The target was the PBS lyase HEAT-like repeat protein from Staphylococcus.

Target sequence: MEIKEVTQTPNPNTMKIVLQLSGDDFKPNTYSKVKDDQPDYINEILKIDGIASIFQAMNFISVDKKSDVVWDDLLPKVTDTLNEI

Starting nanobody (the binder, numbered sequentially along the chain): QVKLEESGGGLVQAGGSLRLSCAASERISDDDSIAWFRQAPGAEREFVAVIWPLFDATYYADSVKGRFTISRDNAKVTVYLQMNNLKREDTAVYFCAVLKSHFFSEEPEDYDYWGQGTQVTVSS

The two are predicted to dock like this:
């Protein structure tokens, strides 16, 4: 899965990641827990310590971190996970 | 906390347009989801459209996609629903609602604040 852009949002705990999507399901969805019936890359990101939730819509995801962690080490883990798909 | 008041409903001919407004008693946070729902006679309340200011993003029910546009003013106190090419099937009471998160839900019970609704009636 290719990343087109990573941008900050007005919320410092939320990053927006624009993806090169094949355009399958465009219905928005929110993921907060690892589950068997959701995409593997979603589950892999949710397993990263410090991640609170993921919002998916159209051609982007947003990733929420916990308020007591910083993006410095966390964001590369998220982007590496996305690049491995 | 936040009070919501819809306006702009009325009687309109099929093919016509209406613009609904939802005035909030105070600024709606960028972290909130603001949605329109509607309820036709004898039906359950159904999702129409949502705006997420945090992401500069919107989403629409299939039945209204391409005809309806949700937007928000710069003062962040009014949300609009521009309804074009109206059909008899669009006849309903339209409600605005706020969910105090940037999550997505089509379920009315997940929303925290509601307006009183405004009637839209599409004739012929």
């Amino acid at each position: 899965m290719e990343i087109k852009e990573v941008t900050q949002t007005p919320n410092p705990n939320t990053m927006k990641i624009v993806l090169q999507l094949s355009g399958d399901d465009f219905k928005p969805n929110t993921y907060s827990k690892v589950k068997d019936d959701q995409p593997d890359y979603i589950n892999e990101i949710l397993k990263i310590d410090g991640i609170a939730s993921i919002f998916q819509a159209m051609n982007f995801i947003s990733v929420d971190k916990k308020s007591d962690v910083v993006w410095d080490d966390l964001l590369p883990k998220v982007t590496d996970t996305l690049n491995e798909i | 906390q936040v009070k919501l008041e819809e306006s702009g409903g009325g009687l309109v001919q099929a093919g016509g347009s209406l613009r609904l407004s939802c005035a909030a008693s105070e600024r709606i946070s960028d972290d909130d989801s603001i949605a329109w729902f509607r309820q036709a006679p004898g039906a359950e309340r159904e999702f129409v459209a949502v705006i997420w200011p945090l992401f500069d993003a919107t989403y629409y029910a299939d039945s209204v996609k391409g005809r309806f546009t949700i937007s928000r003013d710069n003062a962040k106190v009014t949300v609009y629903l521009q309804m074009n090419n109206l059909k008899r099937e669009d006849t309903a009471v339209y409600f605005c609602a706020v969910l105090k998160s940037h999550f997505f839900s089509e379920e009315p019970e997940d929303y925290d604040y509601w307006g009183q609704g405004t009637q839209v009636t599409v004739s012929s």

All structures and binding effects described here were computed, and none was measured.

The first design introduced F103R into CDR3 of the starting binder and was predicted to engage the target more strongly. Both the phenylalanine and the arginine lay against target T30, while binder F55 gained a contact with target T9. The acidic target residue D64 was also nearby, so a long, positively charged side chain may have suited this polar patch better than an aromatic ring. F103R was carried forward into the parent sequence, the best design so far and the basis for further edits.

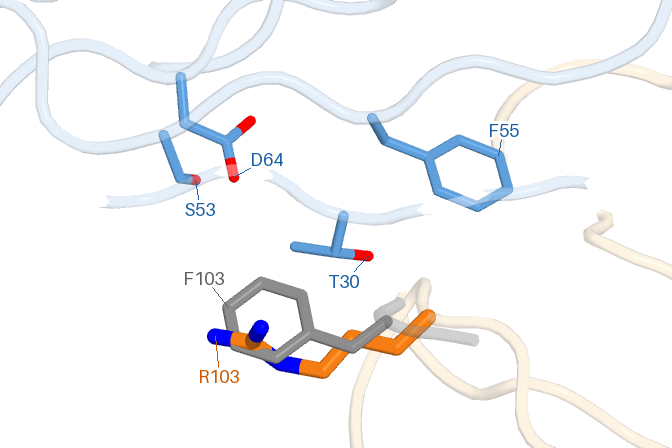
F103R is shown with the old side chain in gray, the new one in orange, and target T30, S53, F55 and D64 in blue. Throughout, dashed lines are the polar contacts of just the one model drawn; the text counts only contacts that most of the models share.

W52N, in CDR2, left the nanobody a far weaker predicted binder than the parent sequence. The tryptophan had rested on target P28, F55 and A57, whereas the asparagine design could not be placed reliably on the target. A small polar amide probably could not replace the broad indole ring over this hydrophobic patch. W52 was retained.

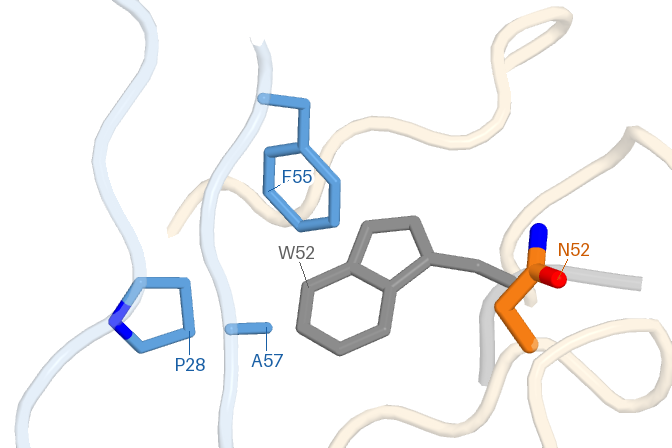
W52N is shown with target P28, F55 and A57.

Predicted binding with Y59W, in CDR2, improved greatly. The tyrosine had contacted target P28, and the tryptophan reached both P28 and K27. The larger ring plausibly covered more of the proline and the aliphatic part of the lysine. This apparently outweighed two losses at target K27, its contact with binder F104 and its salt bridge with binder E106. Y59W joined F103R in the parent sequence.

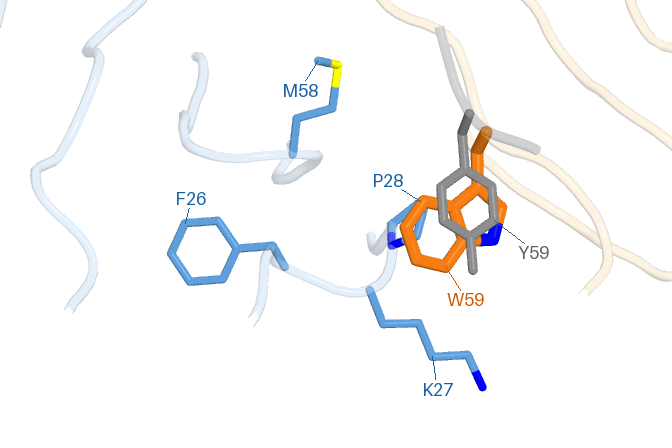
Y59W is shown with target F26, K27, P28 and M58.

When D32Y was introduced into CDR1 of the parent sequence, modelled binding declined sharply. Neither aspartate nor tyrosine made a persistent contact with the target. Elsewhere, binder R103 gained contact with target T30, and binder F55 lost contact with target T9. These small shifts did not explain so large a decline. The edit was discarded.

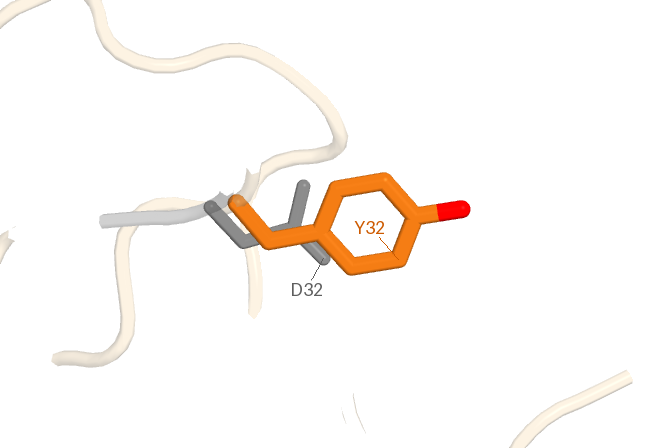
D32Y is shown with no target residue close enough to be drawn.

Within CDR1, the D31L edit greatly decreased the binder's predicted affinity. The aspartate had formed a hydrogen bond with target N11, which the leucine side chain could not make, and leucine only grazed that residue. Binder L54 also lost target N11 and T14, and binder F55 lost target T9. The polar link may therefore have helped to seat CDR2 against this target loop. D31 was kept.

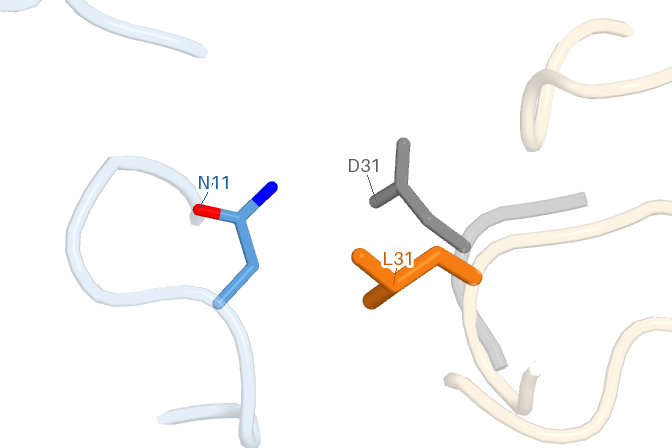
D31L is shown with target N11.

Checked in silico, F104G in CDR3 looked like an improvement on the parent sequence. The phenylalanine had leaned on target P28, whereas glycine made only marginal contact with target P28 and F55. However, binder W52 gained target M58, binder F55 gained packing against target K16, and binder W59 gained target D25, although binder A57 lost target F60. Removing the bulky ring may have let the CDR2 aromatics settle more fully onto the target. The parent sequence became Y59W/F103R/F104G.

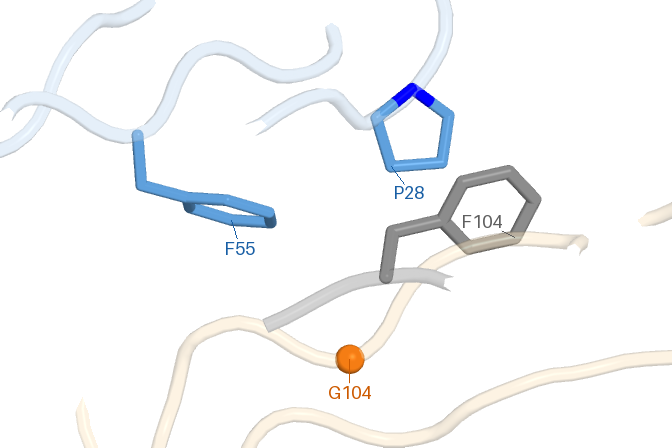
F104G is shown with target P28 and F55.

With W52L, the binder's engagement with the target was predicted to be severely impaired. In the parent sequence, the tryptophan spanned target P28, F55, A57 and M58, but no dependable bound arrangement emerged for the leucine design. Hydrophobic character alone thus seemed insufficient, and the size and flatness of the indole probably mattered. The edit was not adopted.

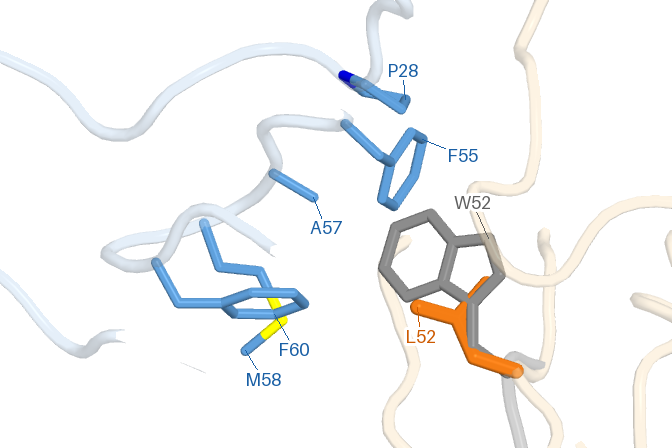
W52L is shown laid onto the earlier design's pose, with target P28, F55, A57, M58 and F60.

L54G, in CDR2, left the nanobody about as good a predicted binder as the parent sequence. The leucine had contacted target T9, P10, N11 and T14, while glycine only brushed T9 and P10. New contacts formed between binder D30 and target P10 and between binder S105 and target P28. Either these compensated, or the leucine contributed less than its contacts suggested. The parent sequence kept L54.

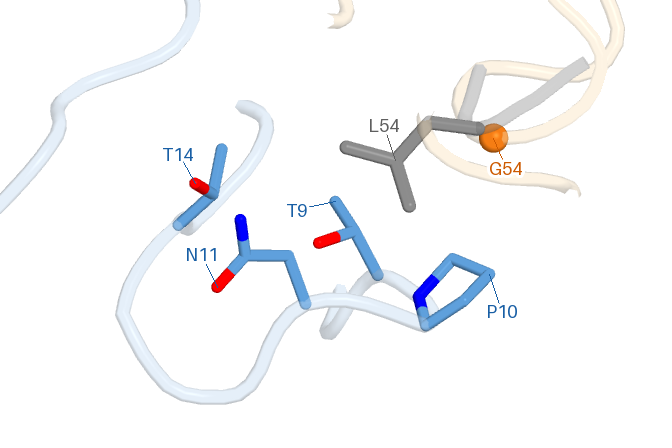
L54G is shown with target T9, P10, N11 and T14.

Computed binding with S105M, in CDR3, worsened markedly. The serine had scarcely reached target P28, whereas methionine lay along target P28, N29 and T30. Binder A57 and W59 also gained target F60 and F26, respectively, but binder W52 lost target M58 and binder R103 lost target T30. The longer side chain may have won its contacts by displacing more useful ones. S105 was retained.

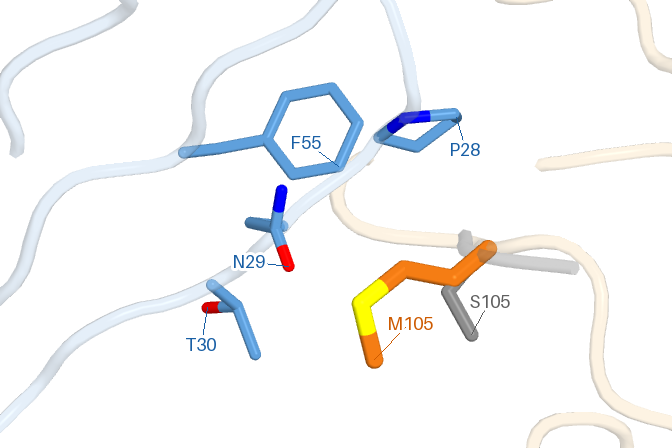
S105M is shown with target P28, N29, T30 and F55.

When F55W was introduced into CDR2 of the parent sequence, predicted binding fell steeply. The tryptophan still lay against target K16, F55, F60 and S62, but it lacked the phenylalanine's contacts with target T9 and T14 and its backbone hydrogen bond to target K16. Binder D31 also lost its hydrogen bond to target N11, and binder L54 lost target T9 and N11. The larger ring probably shifted this side of the interface, a cost not offset by new contacts from binder A57, R103 and S105. The edit was discarded.

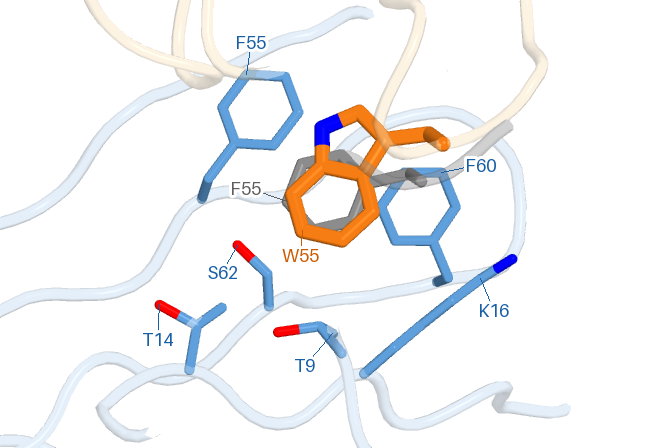
Binder F55W is shown with target T9, T14, K16, F55, F60 and S62.

Within the binder, the L54E edit decreased predicted affinity. The glutamate contacted target T9 and formed a hydrogen bond with it, but gave up the leucine's contacts with target P10, N11 and T14. Binder D31 lost its hydrogen bond to target N11 and binder F55 lost its packing against target K16, while binder S105 gained target P28. Because glycine had been tolerated, the penalty more likely arose from placing a charged, strongly hydrated group here than from removing leucine. The parent sequence was unchanged.

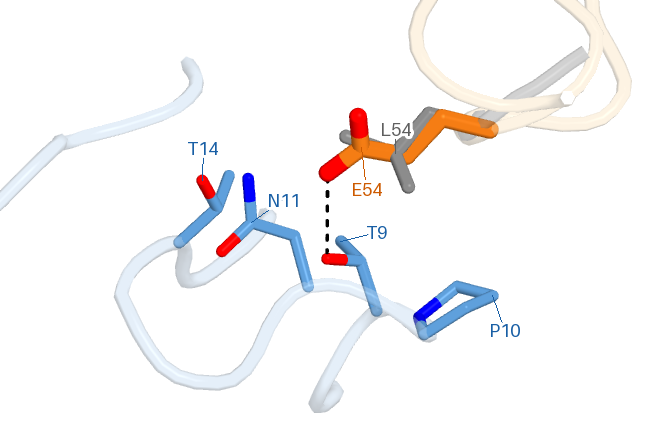
L54E is shown with target T9, P10, N11 and T14.

Assessed computationally, W52M looked like a major setback for the binder. The tryptophan's contacts with target P28, F55, A57 and M58 gave way to a complex too uncertain to interpret. Flexible, nonpolar methionine thus behaved like leucine and asparagine, supporting the inference that this patch required a broad, rigid ring. W52 again stayed in place.

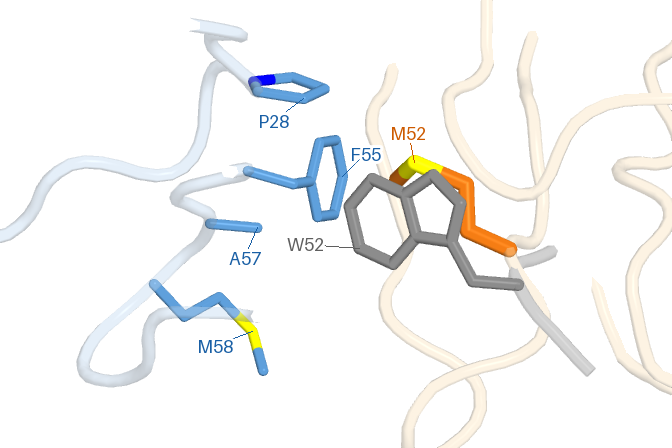
W52M is shown with target P28, F55, A57 and M58.

A binder carrying W59R was expected to engage the target less well than the parent sequence. The arginine kept the tryptophan's contacts with target D25, K27, P28 and M58 and added a salt bridge to D25, while binder A57 gained target F60. However, binder D62 now lay close to target D25, pairing two negative charges. This repulsion, or the loss of the flat aromatic surface, may have outweighed the salt bridge. W59 was kept.

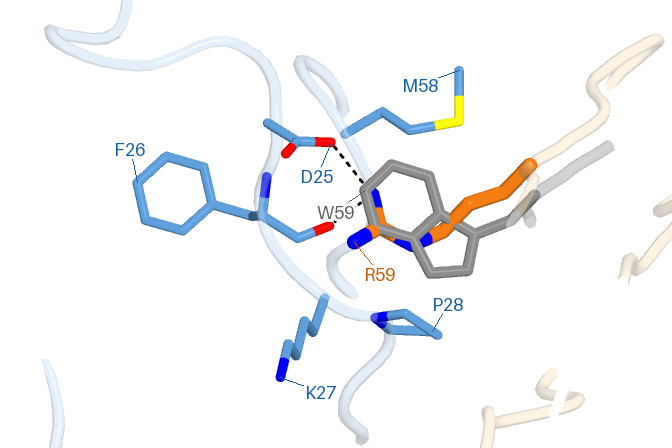
W59R is shown with target D25, F26, K27, P28 and M58.

F55L left the binder's predicted strength essentially unchanged. The leucine preserved the backbone hydrogen bond to target K16 and the contacts with target F55, F60 and S62, but not the packing against target T9, T14 and K16. Binder W52 and A57 both gained target F60. In contrast to tryptophan, a smaller hydrophobic residue apparently fitted without disturbing the backbone interaction. The edit offered no clear gain and was not carried forward.

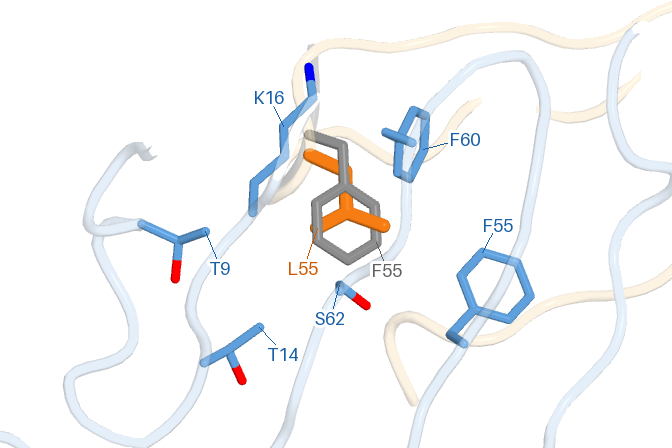
Binder F55L is shown with target T9, T14, K16, F55, F60 and S62.

Modelled binding with L54T worsened. Of the leucine's contacts with target T9, P10, N11 and T14, threonine kept only T9, and no compensating contacts appeared elsewhere. Taken with the glycine and glutamate designs, this suggested that a polar side chain cost more here than having none, perhaps because it had to shed water for little return. L54 was retained.

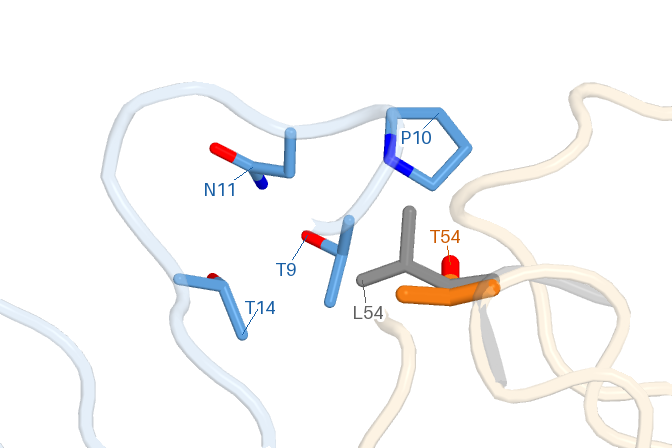
L54T is shown with target T9, P10, N11 and T14.

When D31E was introduced into the parent sequence, computed binding declined. Both aspartate and glutamate lay against target N11 and formed a hydrogen bond with it, so the contacts did not account for the difference. The longer, more flexible glutamate may have been costlier to hold in a suitable geometry. The edit was not adopted.

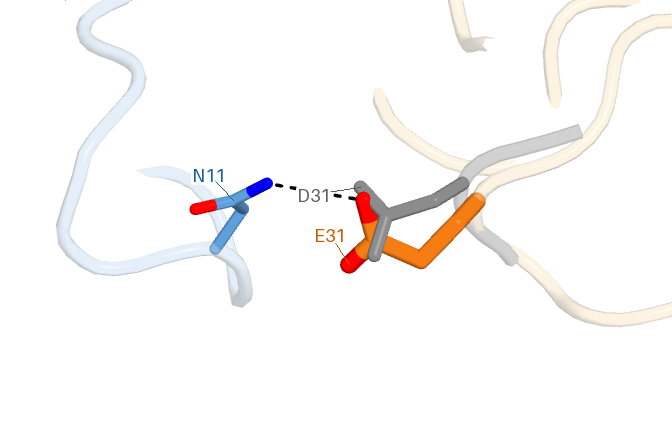
D31E is shown with target N11.

Within CDR3, the S105Y edit lowered the binder's predicted affinity. The tyrosine rested against target K27 and P28, where serine had only skimmed P28. Binder A57 gained target F60, but binder W52 lost target M58 and binder E106 lost target P28. As with methionine, added bulk at this position appeared to interfere with neighboring contacts. The parent sequence kept S105.

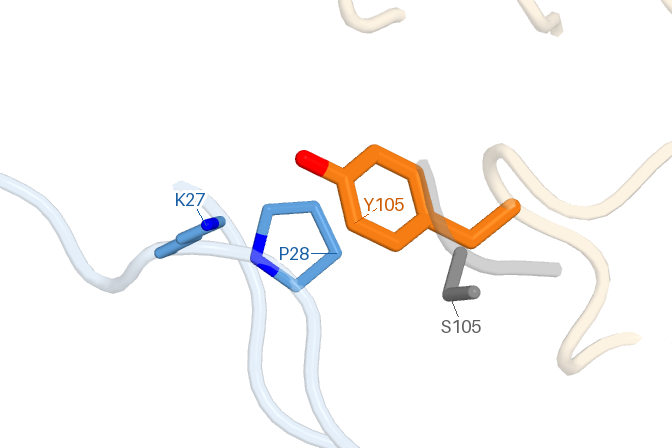
S105Y is shown with target K27 and P28.

Checked in silico, T58A in CDR2 looked neutral. Threonine and alanine each made only glancing contact with target M58, which suggested that this side chain contributed little to the interface. A salt bridge formed between binder E106 and target K27 without a clear predicted benefit. The edit was not carried forward.

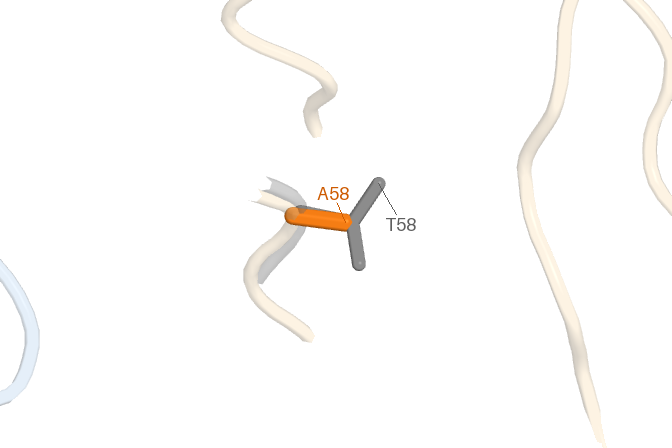
T58A is shown with no target residue near enough to be drawn.

The best design overall was Y59W/F103R/F104G. It was predicted to bind far better than the starting nanobody, and its modelled interface was well defined.

Final sequence: QVKLEESGGGLVQAGGSLRLSCAASERISDDDSIAWFRQAPGAEREFVAVIWPLFDATWYADSVKGRFTISRDNAKVTVYLQMNNLKREDTAVYFCAVLKSHRGSEEPEDYDYWGQGTQVTVSS

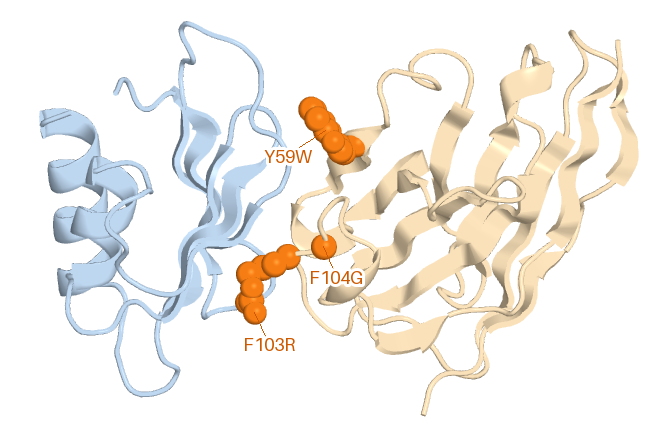
The whole final complex is shown with the target in pale blue, the binder in pale orange, and the side chains that differ from the start as orange spheres.

The predictions favored a binder whose CDR2 presented broad hydrophobic surfaces to the target. Binder W52, over target P28, F55, A57 and M58, tolerated none of the replacements tried. At binder position 59, tryptophan suited the target loop around K27 and P28 better than tyrosine or arginine. Binder position 55 accepted phenylalanine or leucine, both of which lay against target F55, F60 and S62 and preserved the backbone hydrogen bond to target K16. Binder position 54 accepted leucine or glycine.

Around this core, the predictions favored specific polar contacts and little bulk at binder positions 104 and 105. The short aspartate at binder position 31 was the preferred partner for target N11. Arginine was preferred at binder position 103, and in the final model it formed a salt bridge with target D64, which also made a hydrogen bond with the untested binder H102. The binder changes to avoid, according to the predictions, were replacement of W52 or D31, tyrosine at 32, polar side chains at 54, tryptophan at 55, and large residues at 105, even when those added contacts of their own.